User: The target is ATP synthase F1 subunit epsilon from an unclassified Veillonella, possibly just one domain of it.

Target sequence: MSEGKTMHLDVITPDKKAFSGEVKFVVVRTELGELGILPRHADLVAALEIAPLRIDLPDGTRQFMANFGGFMEIKNNVITIVTPNCELPDESTKTVPNALKHVRKNV

Starting antibody Fv: VH: QVQLVQSGGGLVQPGGSLRVSCAASGFLFNLFGMDWVRQAPGKGFEWVGRSRSQPYNYTTEYAASVRGRFTISRHTSEDLLYLELNTVKTEDTAVYFCARNNLRISEDGLVVSYLDIWGQGTMVTVSS VL: DIQMTQSPSSVSASVGDRVIITCRASQGINKFLAWYQQKPGRAPRLLIYDASTLHSGVPSRFSGRGSGTEFTLTINSLQPEDFATYYCQQDLKLPLTFGGGTKVEIK

Structure prediction before any mutation:
């Protein structure tokens, strides 16, 4: 991607903004199925399931959170996820949240 | 290009203080863990500490040898990582490297981390 | 803390040789091991993580294997640019700990 196309992702929980930054690809599970989001995706609103949230950063690094429901809005190249909780991999225990254990093949 | 450029360092007396800086460019600094690792002259490496990324609330960890004396912090809007060395001892003499900590989930479903980008190193000499 | 022991401390070799470097951990570390290359006056360069996964841009002549307590780095056909010091590093738990290094020298 020589032009570096990106979109902005905010993941918001009651306590904090769990993620905020420029991303080049997001994979999320909606109640209607898995959705991959590239920059300049059409606007939509979707309910989210308890499932992995995959985030590809502009430098090619891939990050994951376990998303625990909520809603997503895509509008004007901004993805906003409002969720009751997101859980992260734990480097100290080498463990991932249970929601992430079933998707390592696809990531 | 992705890089870490260090500054600071130099000569400091035992019991004194010094700050080493690490400037990130070419990547989203706040979304990566950052480590400090030191290498005493003619010796191997000793891990000094870690600042975790924004999703982990920038929590820090320190090696026992420096805990309570050294502080790792970030200037998140300027993409700067700091190591403050306080109450320094002669055994703190080393080249100090900052390094980007990357996290990945392995095929076995475990968290793997590694230091994939390193700064050029900054010499700190503690001498009377 | 987990102690990492490297052998040999140095190797004299010629271009084209196969070089094997061994790293031992004081306790089992699964596959949580990385290998780094360092040239004099320079920062280390990551070669391998997760015991055997080649980092992006690292030539395929480098390979790693092992699990538990015993690991090897192999350089399958030594090139002039491979004369350097090599370090292993365990990633199981903090503090991260490194082997004492193996210097690969021209014969």
């Amino acid at each position: 991607m020589s032009e570096g196309k990106t979109m902005h992702l905010d993941v918001i929980t009651p306590d904090k903004k769990a993620f905020s930054g420029e991303v080049k690809f997001v994979v999320v599970r909606t109640e209607l199925g898995e959705l991959g989001i590239l920059p300049r995706h059409a606007d939509l609103v979707a309910a989210l399931e308890i499932a992995p949230l995959r985030i590809d950063l502009p430098d090619g690094t891939r990050q994951f959170m376990a998303n625990f429901g909520g809603f997503m809005e895509i509008k004007n190249n901004v993805i906003t996820i409002v969720t009751p909780n997101c859980e992260l991999p734990d480097e100290s225990t080498k463990t991932v949240p249970n929601a992430l254990k079933h998707v390592r093949k696809n990531v | 290009q992705v890089q870490l450029v260090q500054s600071g360092g130099g000569l400091v007396q035992p019991g004194g203080s010094l700050r080493v800086s690490c400037a990130a460019s070419g990547f989203l600094f706040n979304l990566f863990g950052m480590d400090w690792v030191r290498q005493a002259p003619g010796k191997g490496f000793e891990w000094v500490g870690r600042s975790r990324s924004q999703p982990y609330n920038y929590t820090t960890e320190y090696a026992a040898s420096v805990r309570g004396r050294f502080t790792i912090s970030r200037h998140t809007s300027e993409d700067l990582l700091y190591l403050e060395l306080n109450t320094v001892k002669t055994e703190d003499t080393a080249v100090y490297f900052c390094a980007r900590n990357n996290l990945r989930i392995s095929e076995d479903g475990l968290v793997v981390s590694y230091l994939d980008i390193w700064g050029q190193g900054t010499m700190v000499t503690v001498s009377s | 803390d987990i102690q990492m022991t490297q052998s040999p401390s140095s190797v004299s070799a010629s271009v084209g040789d196969r070089v094997i470097i061994t790293c031992r951990a004081s306790q089992g570390i699964n596959k949580f091991l990385a290998w780094y290359q360092q040239k004099p006056g320079r920062a280390p360069r990551l070669l391998i993580y997760d015991a055997s996964t080649l980092h992006s841009g690292v030539p395929s002549r480098f390979s790693g294997r092992g699990s538990g307590t015993e690991f090897t780095l192999t350089i399958n056909s030594l090139q002039p640019e491979d004369f350097a010091t090599y370090y292993c590093q365990q990633d199981l738990k903090l503090p991260l700990t490194f082997g004492g290094g193996t210097k690969v020298e021209i014969k």

All structures and binding effects discussed here are computed, not measured.

With each chain numbered sequentially, is binding lost with VH F32→G?

Advisor: Yes, predicted binding declines. In CDR-H1, F32 rests against target L57 and T61. The mutant has no reliable modelled pose, but removing the whole side chain may leave a gap or loosen the loop. The parent sequence keeps F32.

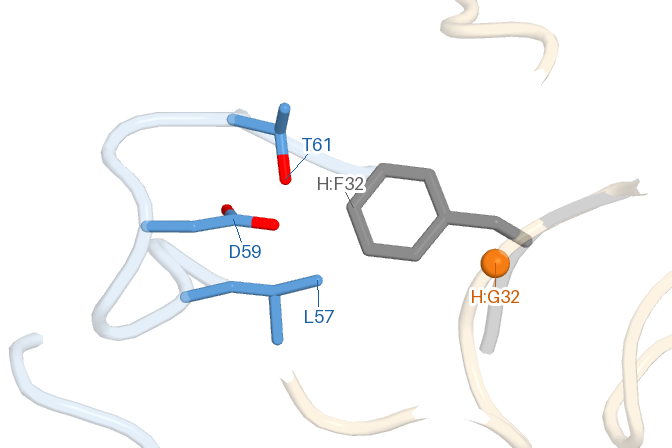
VH F32→G beside target L57, D59 and T61, with the old side chain gray, the new one orange and target residues blue. These views use one predicted model apiece and draw its polar contacts as dashes; the discussion ignores those that don't recur across predictions.

User: Would ordering VH E107→D with VH G109→D give me a better binder than I have now?

Advisor: Yes, a far better one is predicted. In CDR-H3, the backbone of E107 hydrogen-bonds to target R104, whereas D107 makes no lasting contact. G109 only grazes the target, but D109 lies against target K101, hydrogen-bonds to the H102 backbone and forms a salt bridge with K105. A polar side chain plausibly suits this basic stretch, though neither change can be credited alone. Both enter the parent sequence.

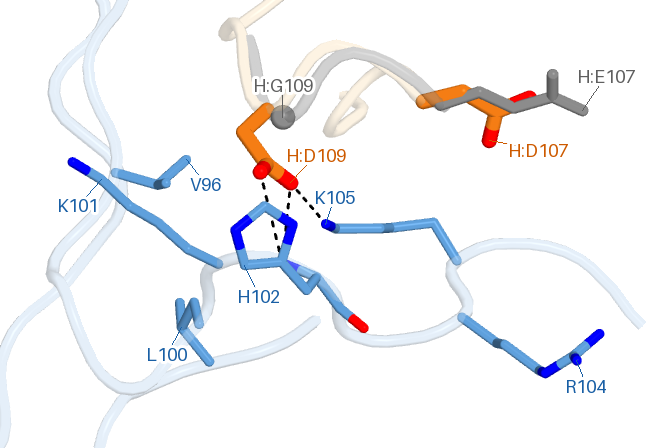
VH E107→D and G109→D with target K101, H102, R104 and K105.

User: Classify the effect of VH L103→E on binding as increased, decreased, or unchanged.

Advisor: Sharply decreased, in the prediction. L103 in CDR-H3 lightly brushes target P89 and E91. Glutamate puts a negative charge close to that same E91, so repulsion is the likely cause. L103 stays.

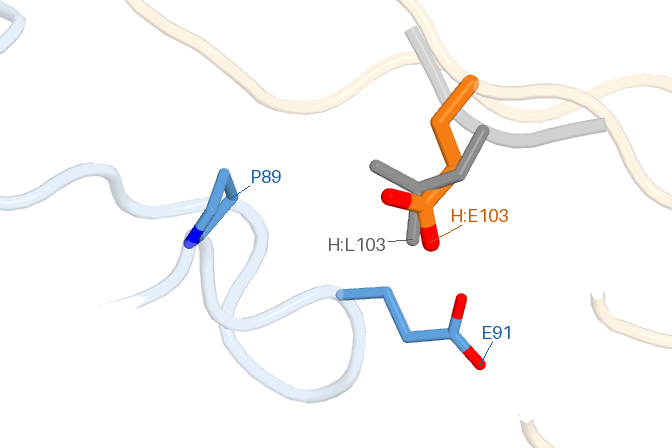
VH L103→E with target P89 and E91.

User: Does VH P55→W with VH R100→N cost us anything in binding?

Advisor: Yes, a large loss is predicted. P55 in CDR-H2 contacts target L88 and makes a backbone hydrogen bond to target K16, while R100 in CDR-H3 forms a salt bridge with target D59. The mutant cannot be placed with confidence. Tryptophan's bulk, the missing positive charge or both could be responsible, and neither change is kept.

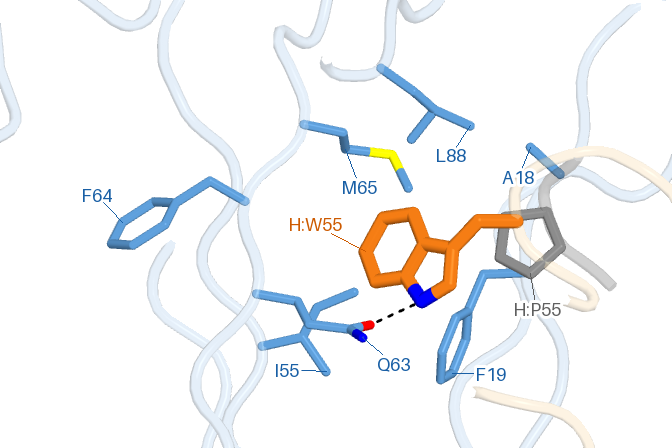
VH P55→W with target F19, M65 and L88.

User: What's the likely effect of VH D109→H?

Advisor: Likely no real change in predicted binding. Histidine still lies against target K101 and hydrogen-bonds to its backbone instead of that of H102. The salt bridge to target K105 disappears, suggesting that the negative charge is dispensable. The parent sequence keeps D109.

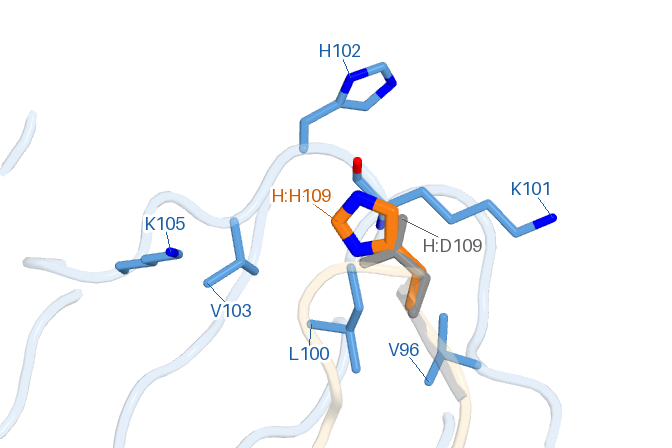
VH D109→H with target K101, H102 and K105.

User: Is binding lost with VH V111→F?

Advisor: Yes, computed binding falls steeply. V111 in CDR-H3 nestles among target P89, D90, E91, K94 and T95, with a backbone-to-backbone hydrogen bond to K94. The mutant's pose is uncertain, but an aromatic ring is probably too large where the two backbones run so close. V111 stays.

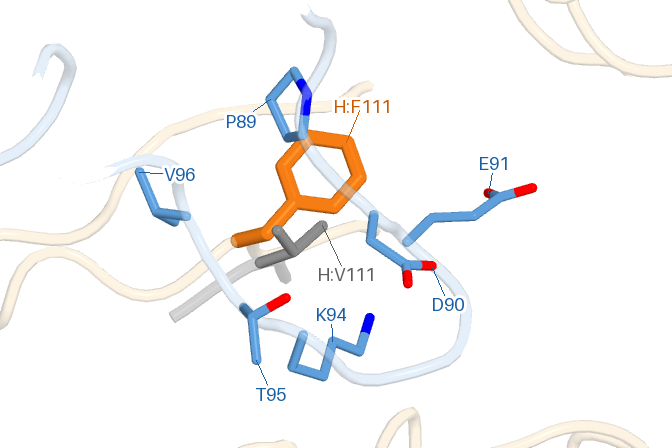
VH V111→F with target P89, E91, K94 and T95.

User: Would ordering VH R104→I give me a better binder?

Advisor: Yes, a better binder is expected. Neither residue at this CDR-H3 position holds a steady contact with the target, so direct contacts don't explain the gain. Elsewhere, VH F27 now meets target D59, VH P55 meets target M65, and VH I105 meets target L100, which may reflect the loops settling differently. I104 joins the parent sequence.

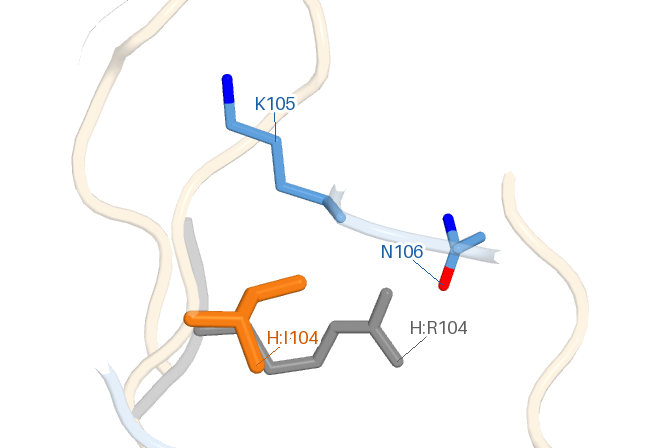
VH R104→I with target K105 and N106.

User: Is binding increased, decreased, or unchanged with VH Y56→V?

Advisor: Decreased, as modelled. Y56 in CDR-H2 covers target L88 and P89 and hydrogen-bonds to the P89 backbone. Valine only skims L88, probably because it is short, and its side chain cannot donate that bond. Other contacts shift too, including loss of the hydrogen bond from VH N57 to target K16. Y56 stays.

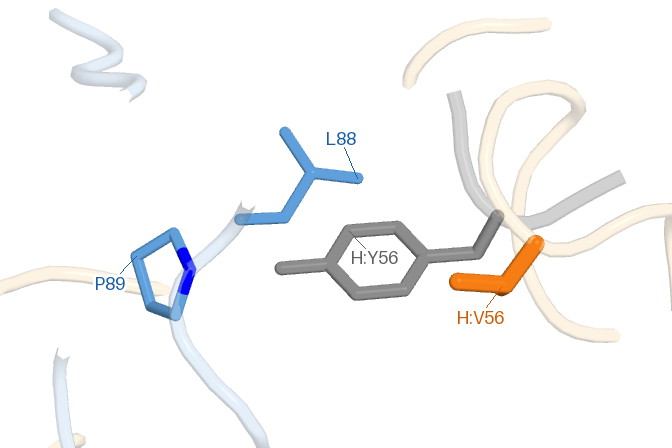
VH Y56→V with target L88 and P89.

User: Does VH L28→E cost us anything in binding?

Advisor: No, it brings a large predicted gain. L28 in CDR-H1 sits against target E22 and P58. Glutamate keeps both contacts and adds a hydrogen bond to the E22 backbone, which may explain why it suits this strand despite the like charge. VH Q54 also picks up target F19 and the S20 backbone, while VH P55 lets go of target K16 and M65. E28 enters the parent sequence.

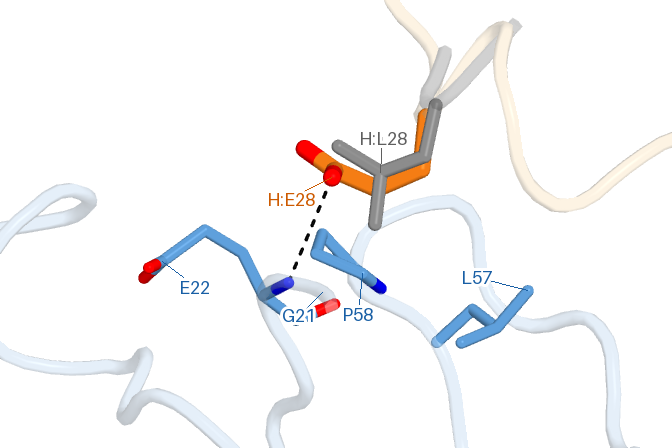
VH L28→E with target G21, E22 and P58.

User: What's the likely effect of VH F32→L?

Advisor: Binding is predicted to stay about the same. Leucine only brushes target L57, T61 and Q63, whereas the ring rests on L57 and T61. Given the loss with glycine, some hydrophobic bulk seems useful here, but it need not be aromatic. F32 is retained.

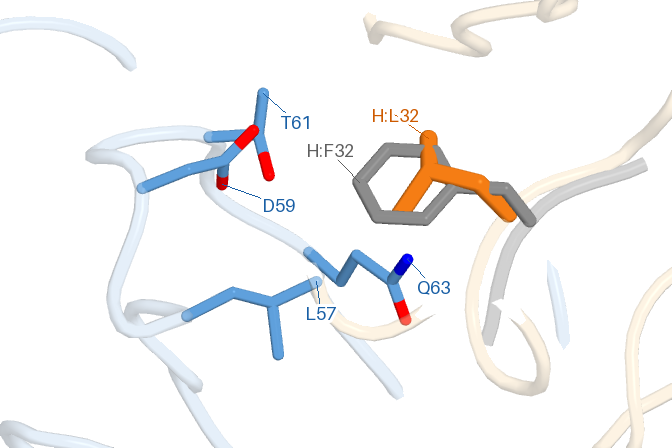
VH F32→L with target L57, T61 and Q63.

User: Is binding lost with VH V111→I?

Advisor: Yes, modelled binding declines. Isoleucine keeps the hydrogen bonds to target K94 and trades contact with target E91 for D90 and V96. Those contacts don't clearly explain the loss, but together with phenylalanine the result suggests little room beyond valine. V111 stays.

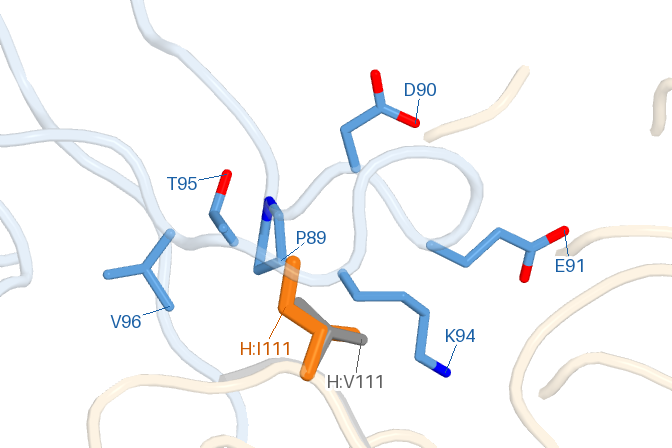
VH V111→I with target D90, E91, K94 and V96.

User: Would ordering VH L31→H with VH N57→R improve on the parent sequence?

Advisor: No, a worse binder is predicted. In CDR-H1, H31 keeps leucine's contacts with target F19, L57 and Q63 and adds a hydrogen bond to the target S20 backbone. In CDR-H2, R57 leans on target K16, which asparagine hardly reaches. However, VH E28 loses target E22 and VH F27 loses target D59. A disturbed CDR-H1 may outweigh the additions, though the two changes can't be separated. Neither is kept.

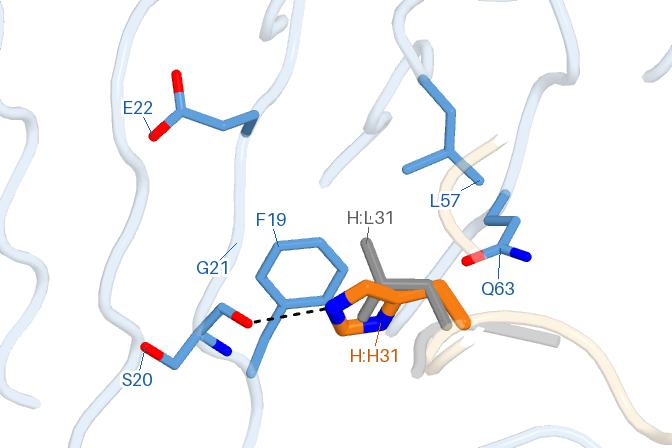
VH L31→H with target F19, S20, E22 and L57.

User: Classify binding with VH L31→Y as increased, decreased, or unchanged.

Advisor: Decreased, by prediction. Tyrosine keeps target F19 and Q63 and bonds to the S20 backbone, but gives up L57. VH E28 loses its hydrogen bond to target E22, and VH Q54 loses target F19 and S20. As may happen with histidine, a ring here seems to gain a bond at its neighbours' expense. L31 stays.

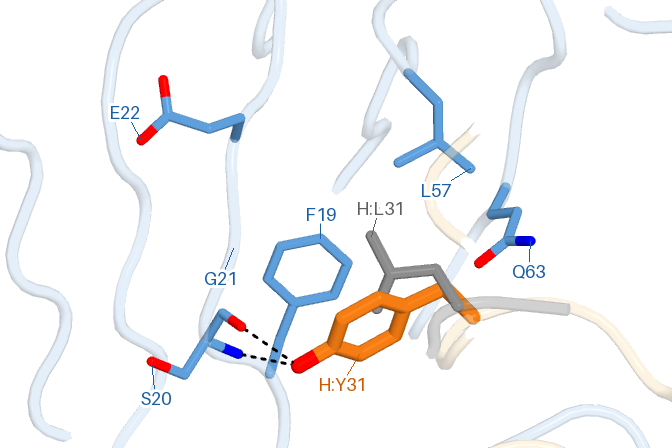
VH L31→Y with target F19, S20, E22 and L57.

User: Does VH Y56→R with VH L110→F cost us anything?

Advisor: No cost; predicted binding holds. Like tyrosine, arginine lies along target L88 and hydrogen-bonds to the P89 backbone. Both have the reach and the donor group that valine lacks, which may be what counts. In CDR-H3, either residue at 110 merely grazes target K94. The parent sequence is unchanged.

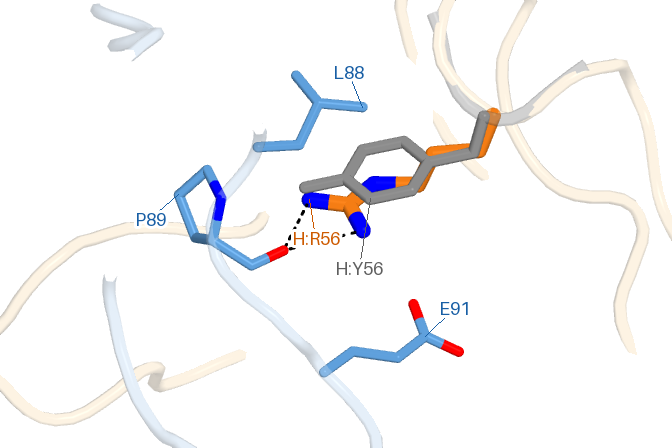
VH Y56→R with target L88, P89 and E91.

User: What's the likely effect of VH D109→S?

Advisor: No real change is expected. In the current parent sequence, aspartate touches target K101 and bonds to the H102 backbone. Serine touches K101 and bonds to that residue's backbone instead. Aspartate, histidine and serine all hydrogen-bond to the target's main chain, which probably matters more than charge. D109 is retained.

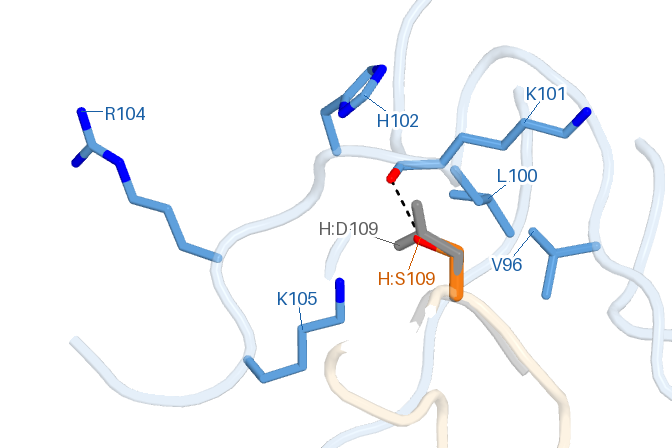
VH D109→S with target K101, H102 and K105.

User: Is binding lost with VL F32→Y?

Advisor: No, it's preserved in the prediction. Either ring in CDR-L1 lies against target K94, so the hydroxyl seems to add little. VL L92 gains contact with that lysine, while VH I105 loses target F64 and VH V111 loses its backbone-to-backbone bond with target K94. The change is not carried forward.

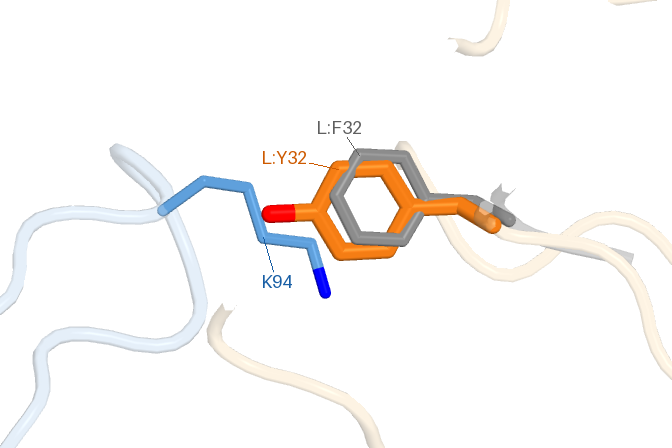
VL F32→Y with target K94.

User: Would ordering VL L92→I give me a better binder?

Advisor: No, an equivalent binder is predicted. Both side chains at this CDR-L3 position only skim target K94, so swapping these similar hydrophobic residues probably alters little. L92 stays.

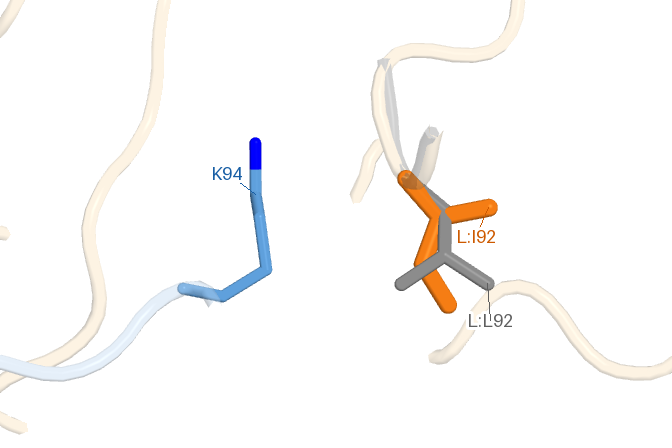
VL L92→I with target K94.

User: Which design comes out best overall?

Advisor: The one carrying VH L28→E, R104→I, E107→D and G109→D. It is predicted to bind far better than the start, with a confidently modelled interface.

Its sequence: VH: QVQLVQSGGGLVQPGGSLRVSCAASGFEFNLFGMDWVRQAPGKGFEWVGRSRSQPYNYTTEYAASVRGRFTISRHTSEDLLYLELNTVKTEDTAVYFCARNNLIISDDDLVVSYLDIWGQGTMVTVSS VL: DIQMTQSPSSVSASVGDRVIITCRASQGINKFLAWYQQKPGRAPRLLIYDASTLHSGVPSRFSGRGSGTEFTLTINSLQPEDFATYYCQQDLKLPLTFGGGTKVEIK

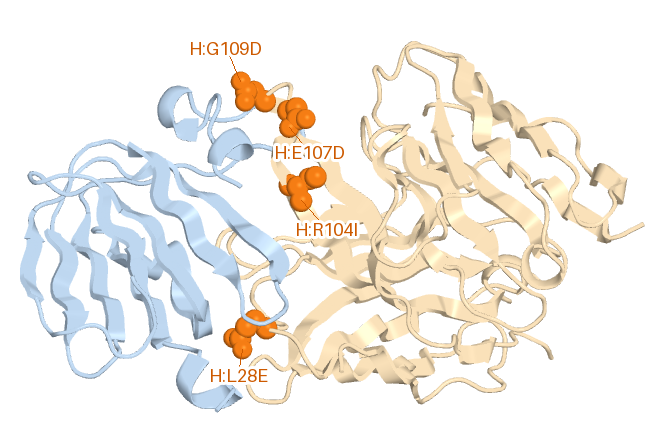
The whole final complex, with the target pale blue, the binder pale orange and the side chains that differ from the start as orange spheres.

User: What does this target want from a binder?

Advisor: The predictions favor polar side chains that reach the target's backbone, around closely fitted hydrophobic contacts. That means glutamate at VH 28 for target E22, a long hydrogen-bond donor such as tyrosine or arginine at VH 56 for target P89, and aspartate, histidine or serine at VH 109 for target K101 or H102.

For packing, they favor leucine at VH 31 against target F19 and L57, phenylalanine or leucine at VH 32, and valine at VH 111 beside target K94. Isoleucine is preferred over arginine at VH 104, apparently indirectly.

The modelled interface also rests on VH I105 against target F64, P89, V96 and L100, an aromatic ring at VL 32 against target K94, and salt bridges from VH R50 and R52 to target E91, VH R100 to target D59, and VL D91 to target K94. No mutant isolates the contribution of I105 or those bridges.

The predictions argue against a negative charge at VH 103, glycine at VH 32, valine at VH 56, rings at VH 31, side chains larger than valine at VH 111, and pairing VH P55→W with R100→N.